# Editing a nanobody against ribonuclease VapC

How does a binder grip a surface that mixes greasy side chains with acids and small polar groups? This largely helical site on the bacterial ribonuclease VapC poses that problem: covering hydrocarbon is favorable, but buried polar groups need partners. All structures and binding changes here come from computer prediction, not laboratory measurement.

Target: MCKRREEGPEKVILVDTDVLIWVLRGREDIVRRFEEALEEKEGFVFITPVQEAEIFAGARKGEESLINSFLSSLKNIPIDSESGSRAGEYLAKYGKSHGTTLADAFVAAVASVNGLKLWTLNRKHFPMLKREDFFS

Starting nanobody: QVQLQESGGGLVEAGGSLRLSCLGSGLTRMIYSYGWFRQAPGKEREFVASIDVNSGSTNYADSVKGRFTISRDNAKNTVYLQMSSLKPEDTAVYYCAGELFTPRTVWGQGTQVTVSS

Modelled complex:
């Protein structure tokens, strides 16, 4: 007996920093999609410490309360050893050819290890992921 | 969506007390700051008090310091404005506001407070 689950990976998404920045900047189409994801009964919106670090690094003066509230609305997946090894493999294979950064490699690794779809505006930064691994 | 609904307004004598409530519904976890504002007839809407959701830090307009207290009950998604030592000049429609990190402001419909002398 083999059947697909109705609650597939699209309810469990990992969000890249570029999308998070646009949520904070109020881009209507992205905000709408983000709010829909938060309202999903069984859906979770995930980040990793990578996105948290990048958001804080780019924070504008006086944004601390807003950023803390925003990140508190999300689930943060810790980076473990398996994700570290996977990120290393990605960086070795794609670092020179595609400009894959350590940060991108970690995000892709966490998505892959945890079976999450990645929401990003820059799919070219993630050559290690297949079309079906992205949240559309 | 995020919606705010005020309640608790009414008529009260000078020197009296009144507690306003602001009930949030919908995606209230997007709100990082709540505020109370008021508007008397013919006047501009003015800030009264605010509370930061994460830190609990509060701010007050000088005209209400020491008389009004903003507080929040996270479990009930409700923000309160406890008003004491009321004066006729406190007469206004009081509005609850929520600042969202997506960024926009959501306003309630307002509740009338009338302070008789």
């Amino acid at each position: 007996m083999c059947k697909r689950r109705e609650e597939g990976p699209e309810k469990v998404i990992l969000v890249d920093t570029d999308v998070l920045i646009w949520v904070l900047r109020g881009r209507e189409d992205i905000v709408r999609r983000f709010e829909e994801a938060l309202e999903e009964k069984e859906g979770f919106v995930f980040i990793t410490p990578v996105q948290e670090a990048e958001i804080f690094a780019g924070a504008r003066k006086g944004e601390e309360s807003l950023i803390n509230s925003f990140l508190s609305s999300l689930k943060n997946i810790p980076i473990d050893s398996e994700s570290g090894s996977r990120a290393g493999e990605y960086l070795a294979k794609y670092g020179k050819s595609h400009g894959t950064t350590l940060a991108d490699a970690f995000v892709a690794a966490v998505a892959s290890v945890n079976g999450l779809k990645l929401w990003t505006l820059n799919r070219k930064h993630f050559p290690m992921l297949k079309r079906e691994d992205f949240f559309s | 969506q995020v919606q705010l609904q005020e309640s608790g307004g009414g008529l009260v004598e000078a020197g009296g007390s009144l507690r306003l409530s602001c009930l949030g519904s919908g995606l209230t976890r997007m709100i990082y700051s709540y505020g109370w504002f008021r508007q008397a007839p013919g006047k501009e809407r003015e800030f009264v008090a605010s509370i930061d959701v994460n830190s609990g830090s509060t701010n007050y307009a000088d005209s209400v310091k020491g008389r009004f207290t903003i507080s929040r009950d996270n479990a009930k998604n409700t923000v309160y404005l406890q008003m004491s030592s009321l004066k006729p000049e406190d007469t206004a429609v009081y509005y609850c506001a929520g600042e969202l990190f997506t960024p926009r402001t959501v306003w309630g419909q307002g509740t009338q407070v009338t302070v008789s002398s």

Numbering runs sequentially along each chain, not by an antibody scheme. Residues are the nanobody's unless assigned to the target. Each variant is compared with the template, the best design so far.

## Variant 1: asparagine 54 to tyrosine, phenylalanine 101 to tyrosine

Q: What do tyrosines in CDR2 and CDR3 do?

A: They are expected to help, and both enter the template. Tyr54, like the asparagine, touches target Asn68. Tyr101 keeps phenylalanine's contacts with target Phe34, Leu66, Ser69, Phe70 and Ser73, and adds a hydrogen bond to that last serine. A hydroxyl-tipped ring plausibly suits this greasy patch with polar neighbors, though either edit could be responsible.

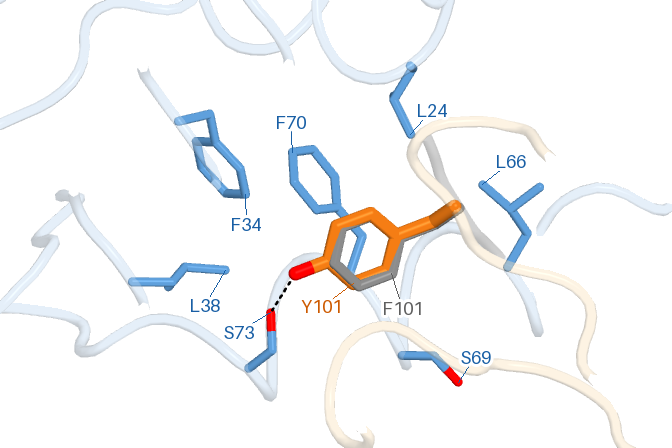
Phenylalanine 101 (gray) to tyrosine (orange), with target residues including Phe34 and Ser73 in blue. Each close-up shows one of several predicted models, with close polar atoms joined by dashes; the description keeps to bonds found in a majority of the models.

## Variant 2: leucine 27 to glutamine, tyrosine 101 to phenylalanine

Q: Can an amide be traded for a hydroxyl?

A: The predicted effect is negative. Gln27, in CDR1, keeps leucine's contacts with target Leu38 and Glu39 and hydrogen-bonds to the former's backbone. Phe101 loses the bond to target Ser73, which may outweigh that gain.

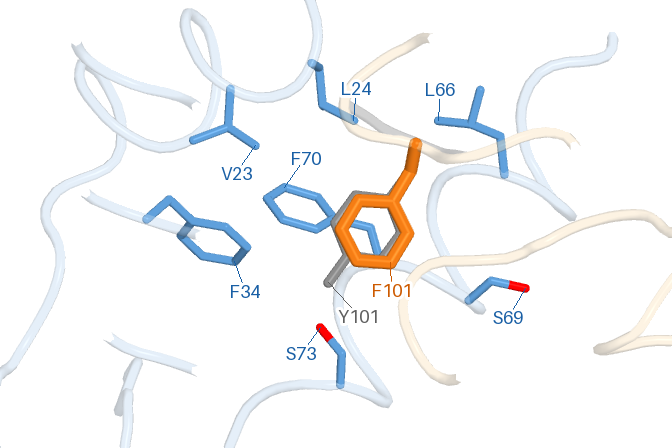
Tyrosine 101 to phenylalanine, near target Phe70 and Ser73.

## Variant 3: aspartate 52 to asparagine, tyrosine 101 to valine

Q: What follows from removing a charge and a ring?

A: Predicted binding diminishes sharply, and the nanobody cannot be placed reliably. Asp52, in CDR2, had hydrogen-bonded to target Ser65. Asparagine is generally a weaker acceptor, and valine is probably too short to span Tyr101's patch.

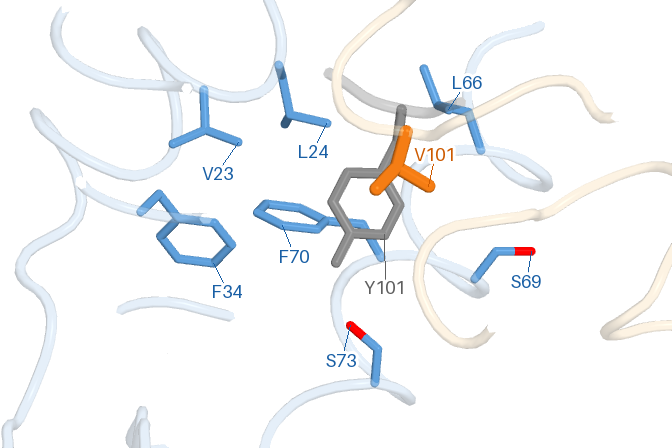
Tyrosine 101 to valine, near target Phe34 and Leu66.

## Variant 4: arginine 29 to serine, threonine 102 to arginine

Q: What if an arginine moves from CDR1 to CDR3?

A: This is expected to hurt badly, leaving the docking uncertain. Serine probably cannot replace Arg29's hydrogen bond to the backbone of target Leu38. Arg102 brings bulk and charge where threonine touched the nonpolar target Val31.

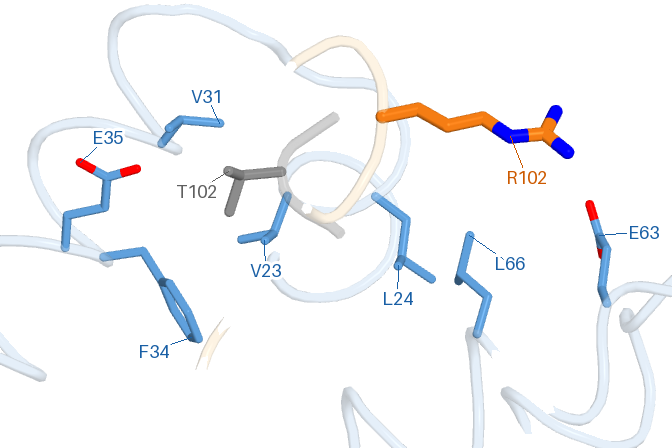
Threonine 102 to arginine, overlaid on the template's pose near target Val31.

## Variant 5: tyrosine 32 to valine, tyrosine 101 to leucine

Q: Can aliphatic side chains replace aromatic ones?

A: The predicted effect is strongly negative, with no dependable arrangement. Both tyrosines, in CDR1 and CDR3, had rested against target Leu66. The replacements stay greasy but may lack the reach and flat faces to cover it.

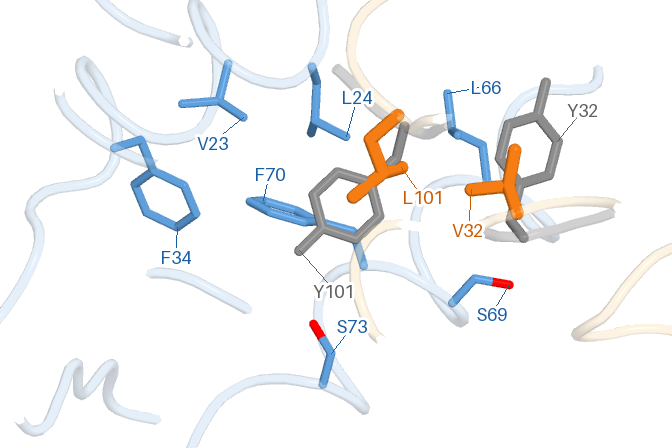
Tyrosine 101 to leucine and tyrosine 32 to valine, near target Leu66.

## Variant 6: leucine 27 to isoleucine, tyrosine 32 to phenylalanine

Q: How do close relatives fare in CDR1?

A: Predicted binding is essentially unchanged, and the template stays. Ile27 still meets target Leu38 and Glu39, and Phe32 still meets target Leu66, suggesting that Tyr32's hydroxyl matters little.

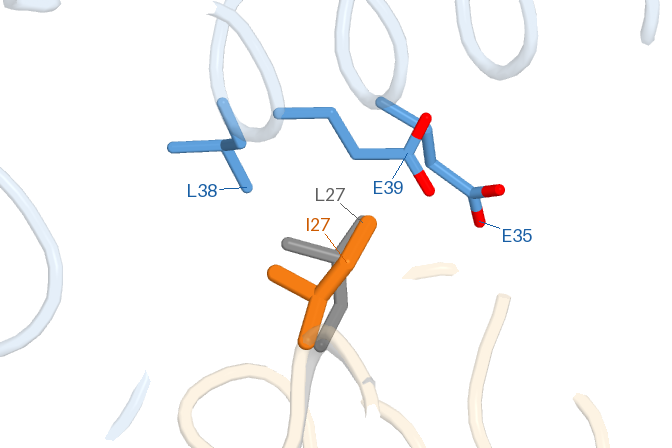
Leucine 27 to isoleucine, near target Leu38 and Glu39.

## Variant 7: leucine 27 to histidine, tyrosine 101 to phenylalanine

Q: What happens when histidine accompanies Phe101?

A: The pair is predicted to diminish binding greatly. His27 keeps target Glu39 but loses Leu38, while Phe101 loses target Leu66, Ser69 and the Ser73 hydrogen bond. Variant 2 shared Phe101 and suffered less, so histidine appears to fit worse than glutamine.

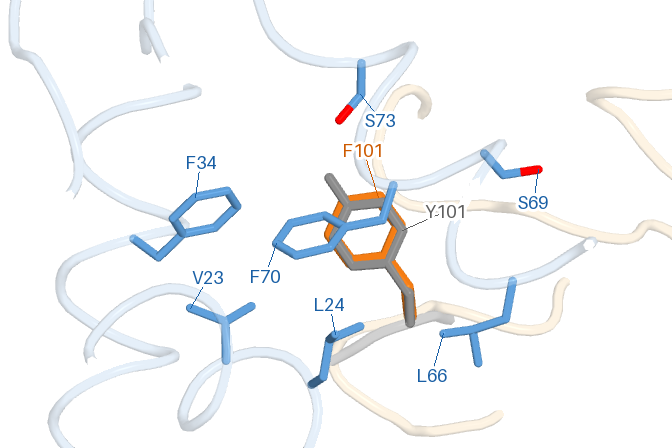
Tyrosine 101 to phenylalanine, near target Leu66 and Ser69.

## Variant 8: leucine 27 to lysine, tyrosine 54 to serine

Q: What about a cation in CDR1 and a smaller CDR2 residue?

A: They are expected to hurt considerably, and the complex is poorly defined. Lysine could in principle pair with target Glu39, but may cover target Leu38 less well than leucine. Serine removes the ring that touched target Asn68.

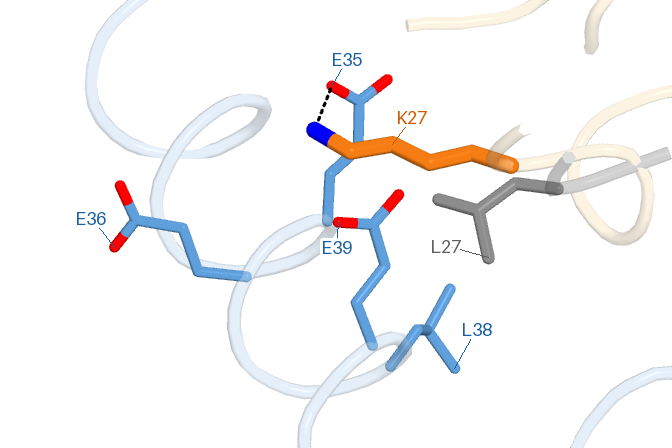
Leucine 27 to lysine, near target Leu38 and Glu39.

## Variant 9: leucine 27 to tyrosine, tyrosine 32 to arginine

Q: Does CDR1 accept a relocated ring and an added charge?

A: Predicted binding falls steeply, with no trustworthy placement. Tyr27 may be too bulky for leucine's spot against target Leu38, and Arg32 puts charge where a ring met the greasy target Leu66.

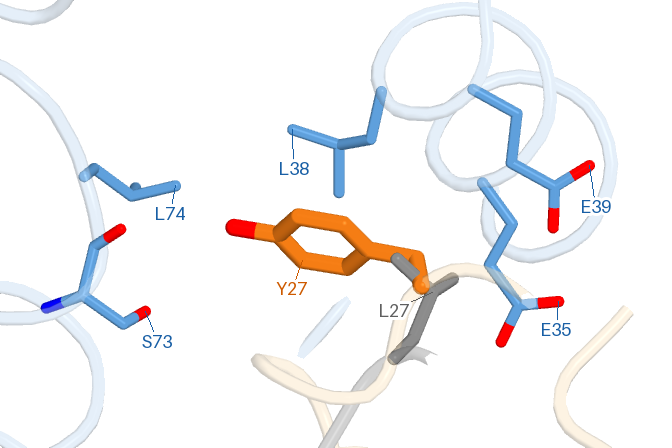
Leucine 27 to tyrosine, near target Leu38 and Glu39.

## Variant 10: threonine 102 to tyrosine, arginine 104 to tyrosine

Q: How does a more aromatic CDR3 perform?

A: The predicted effect is heavily negative, and the orientation becomes unclear. Tyrosine cannot reproduce Arg104's salt bridge to target Glu35, and a ring replacing Thr102 may crowd target Val31.

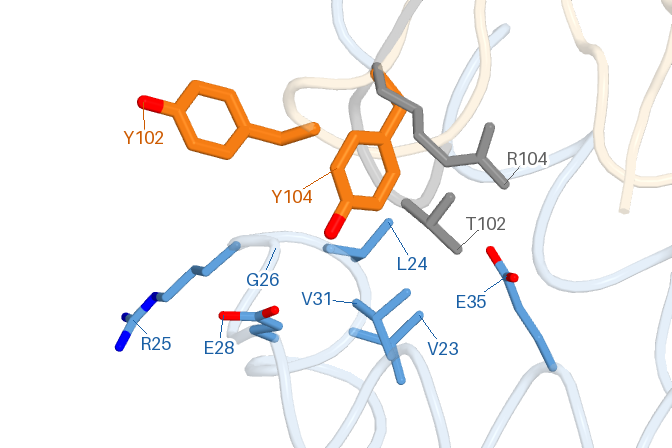
Threonine 102 and arginine 104 to tyrosine, overlaid on the template's pose near target Val31 and Glu35.

## Variant 11: tyrosine 54 to tryptophan, arginine 104 to serine

Q: What if CDR2 gains bulk while CDR3 sheds it?

A: This is expected to hurt greatly, and no convincing complex emerges. Serine gives up the charge pairing with target Glu35, a plausible cause. Tryptophan's fit beside target Asn68 cannot be judged separately.

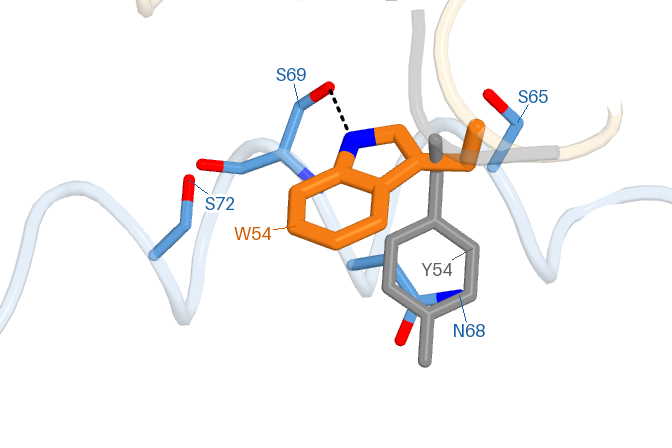
Tyrosine 54 to tryptophan, near target Asn68.

## Variant 12: methionine 30 to isoleucine, proline 103 to leucine

Q: Are these nonpolar residues in CDR1 and CDR3 interchangeable?

A: The swaps are predicted to diminish binding severely. Ile30 retains target Glu35 but loses methionine's contact with Leu38. Leu103 adds target Leu24 to proline's partners, Arg25 and Gly26. Methionine's reach or proline's rigidity may matter more than the added contact.

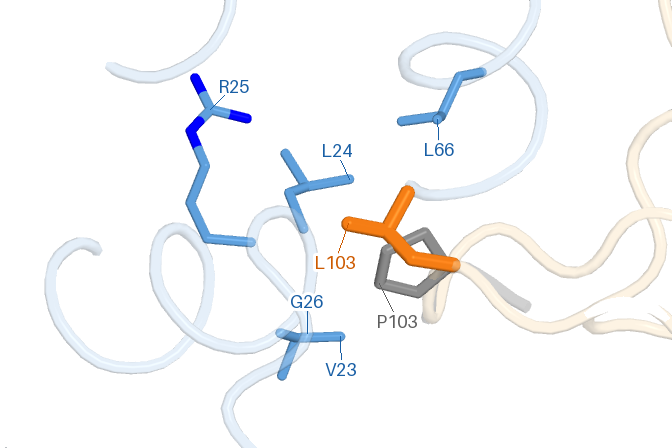
Proline 103 to leucine, near target Leu24, Arg25 and Gly26.

## Variant 13: arginine 29 to valine, tyrosine 54 to phenylalanine

Q: What does stripping polar groups from CDR1 and CDR2 do?

A: It is expected to hurt. Val29 still touches target Ser73 but loses arginine's bond to the Leu38 backbone. Phe54 keeps target Asn68, making that lost bond the more visible explanation.

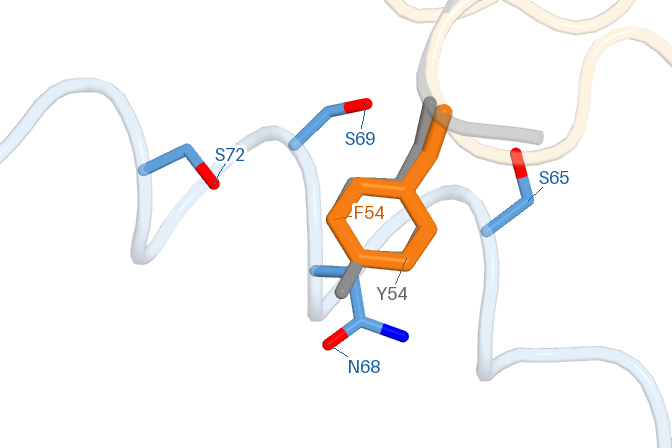
Tyrosine 54 to phenylalanine, near target Asn68.

## Variant 14: arginine 29 to isoleucine, aspartate 52 to asparagine

Q: Can two opposite charges be neutralized together?

A: The predicted effect is strongly negative, leaving the binding geometry in doubt. Isoleucine's side chain cannot donate a hydrogen bond to the backbone of target Leu38, and asparagine may hold target Ser65 less firmly than aspartate.

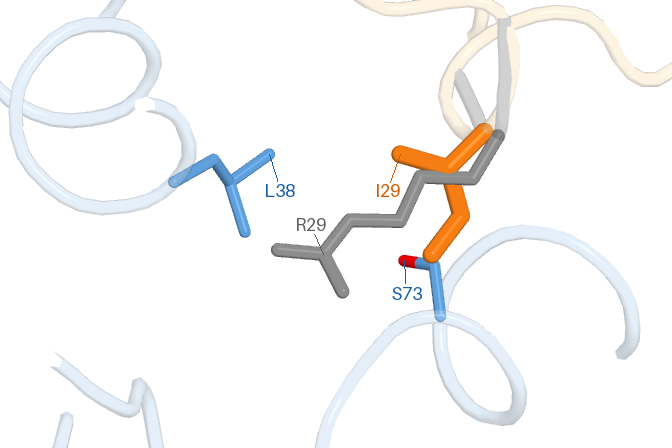
Arginine 29 to isoleucine, overlaid on the template's pose near target Leu38 and Ser73.

## Variant 15: leucine 27 to arginine, arginine 104 to phenylalanine

Q: What if an arginine moves from CDR3 to CDR1?

A: Binding is predicted to diminish greatly, without a settled arrangement. Phe104 cannot form the salt bridge to target Glu35. Arginine in leucine's place beside target Glu39 apparently fails to compensate.

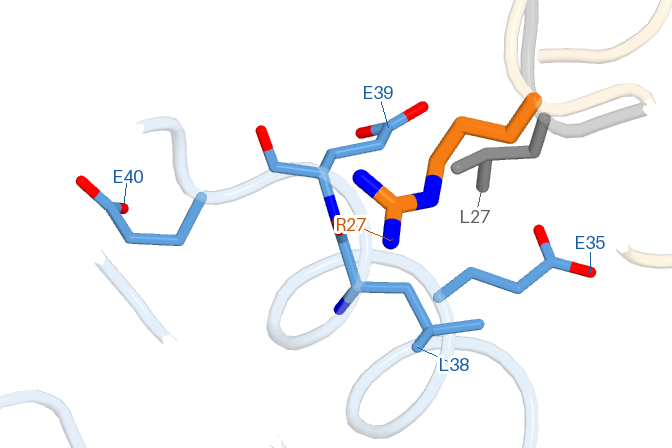
Leucine 27 to arginine, overlaid on the template's pose near target Glu35 and Glu39.

## Variant 16: arginine 29 to lysine, serine 33 to lysine

Q: What do two lysines in CDR1 do?

A: They are predicted to boost binding, and both enter the template. Lys29 hydrogen-bonds to the backbone of target Ser73, whereas arginine bonded to that of Leu38. Tyr54 also gains contact with target Ser65. Neither Ser33 nor Lys33 touches the target consistently, so contacts do not explain that edit's role.

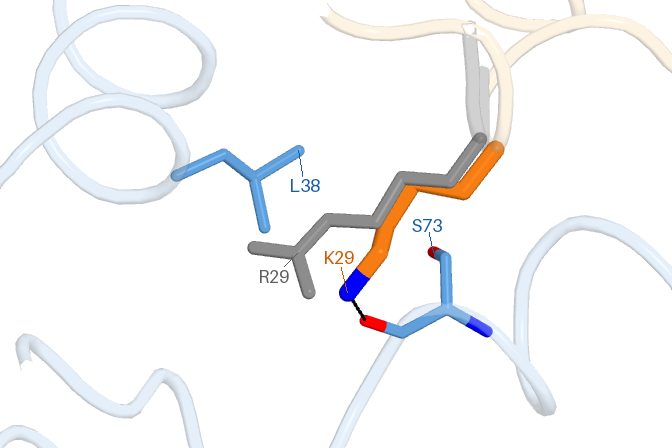
Arginine 29 to lysine, near target Leu38 and Ser73.

## The resulting design

Variant 16 is the best overall, carrying Lys29, Lys33, Tyr54 and Tyr101. It is predicted to bind far better than the start, with moderate confidence in the modelled interface.

Final nanobody: QVQLQESGGGLVEAGGSLRLSCLGSGLTKMIYKYGWFRQAPGKEREFVASIDVYSGSTNYADSVKGRFTISRDNAKNTVYLQMSSLKPEDTAVYYCAGELYTPRTVWGQGTQVTVSS

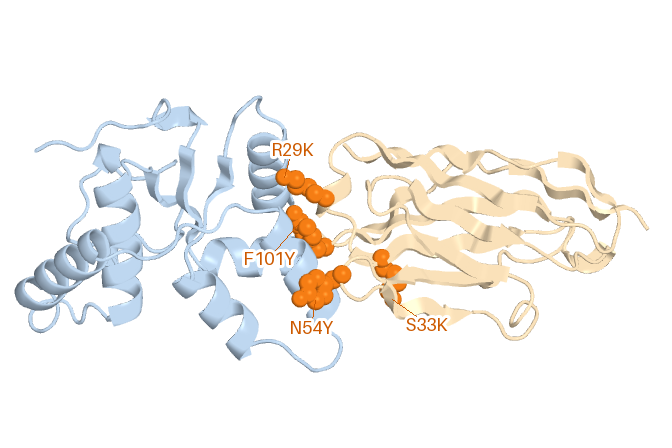
The final complex, with the target pale blue, the nanobody pale orange and changed side chains as orange spheres.

## What this target wants

Because edits came in pairs, individual preferences are inferences. The predictions favor tyrosine at nanobody position 101, covering target Phe34, Leu66 and Phe70 while hydrogen-bonding to Ser73. They also favor Arg104 opposite target Glu35, and a long, positively charged donor at 29 that reaches the target's backbone.

Around these, the favored choices are leucine or isoleucine at 27 and methionine at 30 against target Leu38, an aromatic ring at 32 against target Leu66, and Asp52 and Tyr54 near target Ser65 and Asn68. Compact Thr102 and Pro103 are worth keeping.

The predictions argue against losing the ring at 101, neutralizing 29, 52 or 104, enlarging 102, or putting polar or bulky side chains at 27, even with target acids nearby.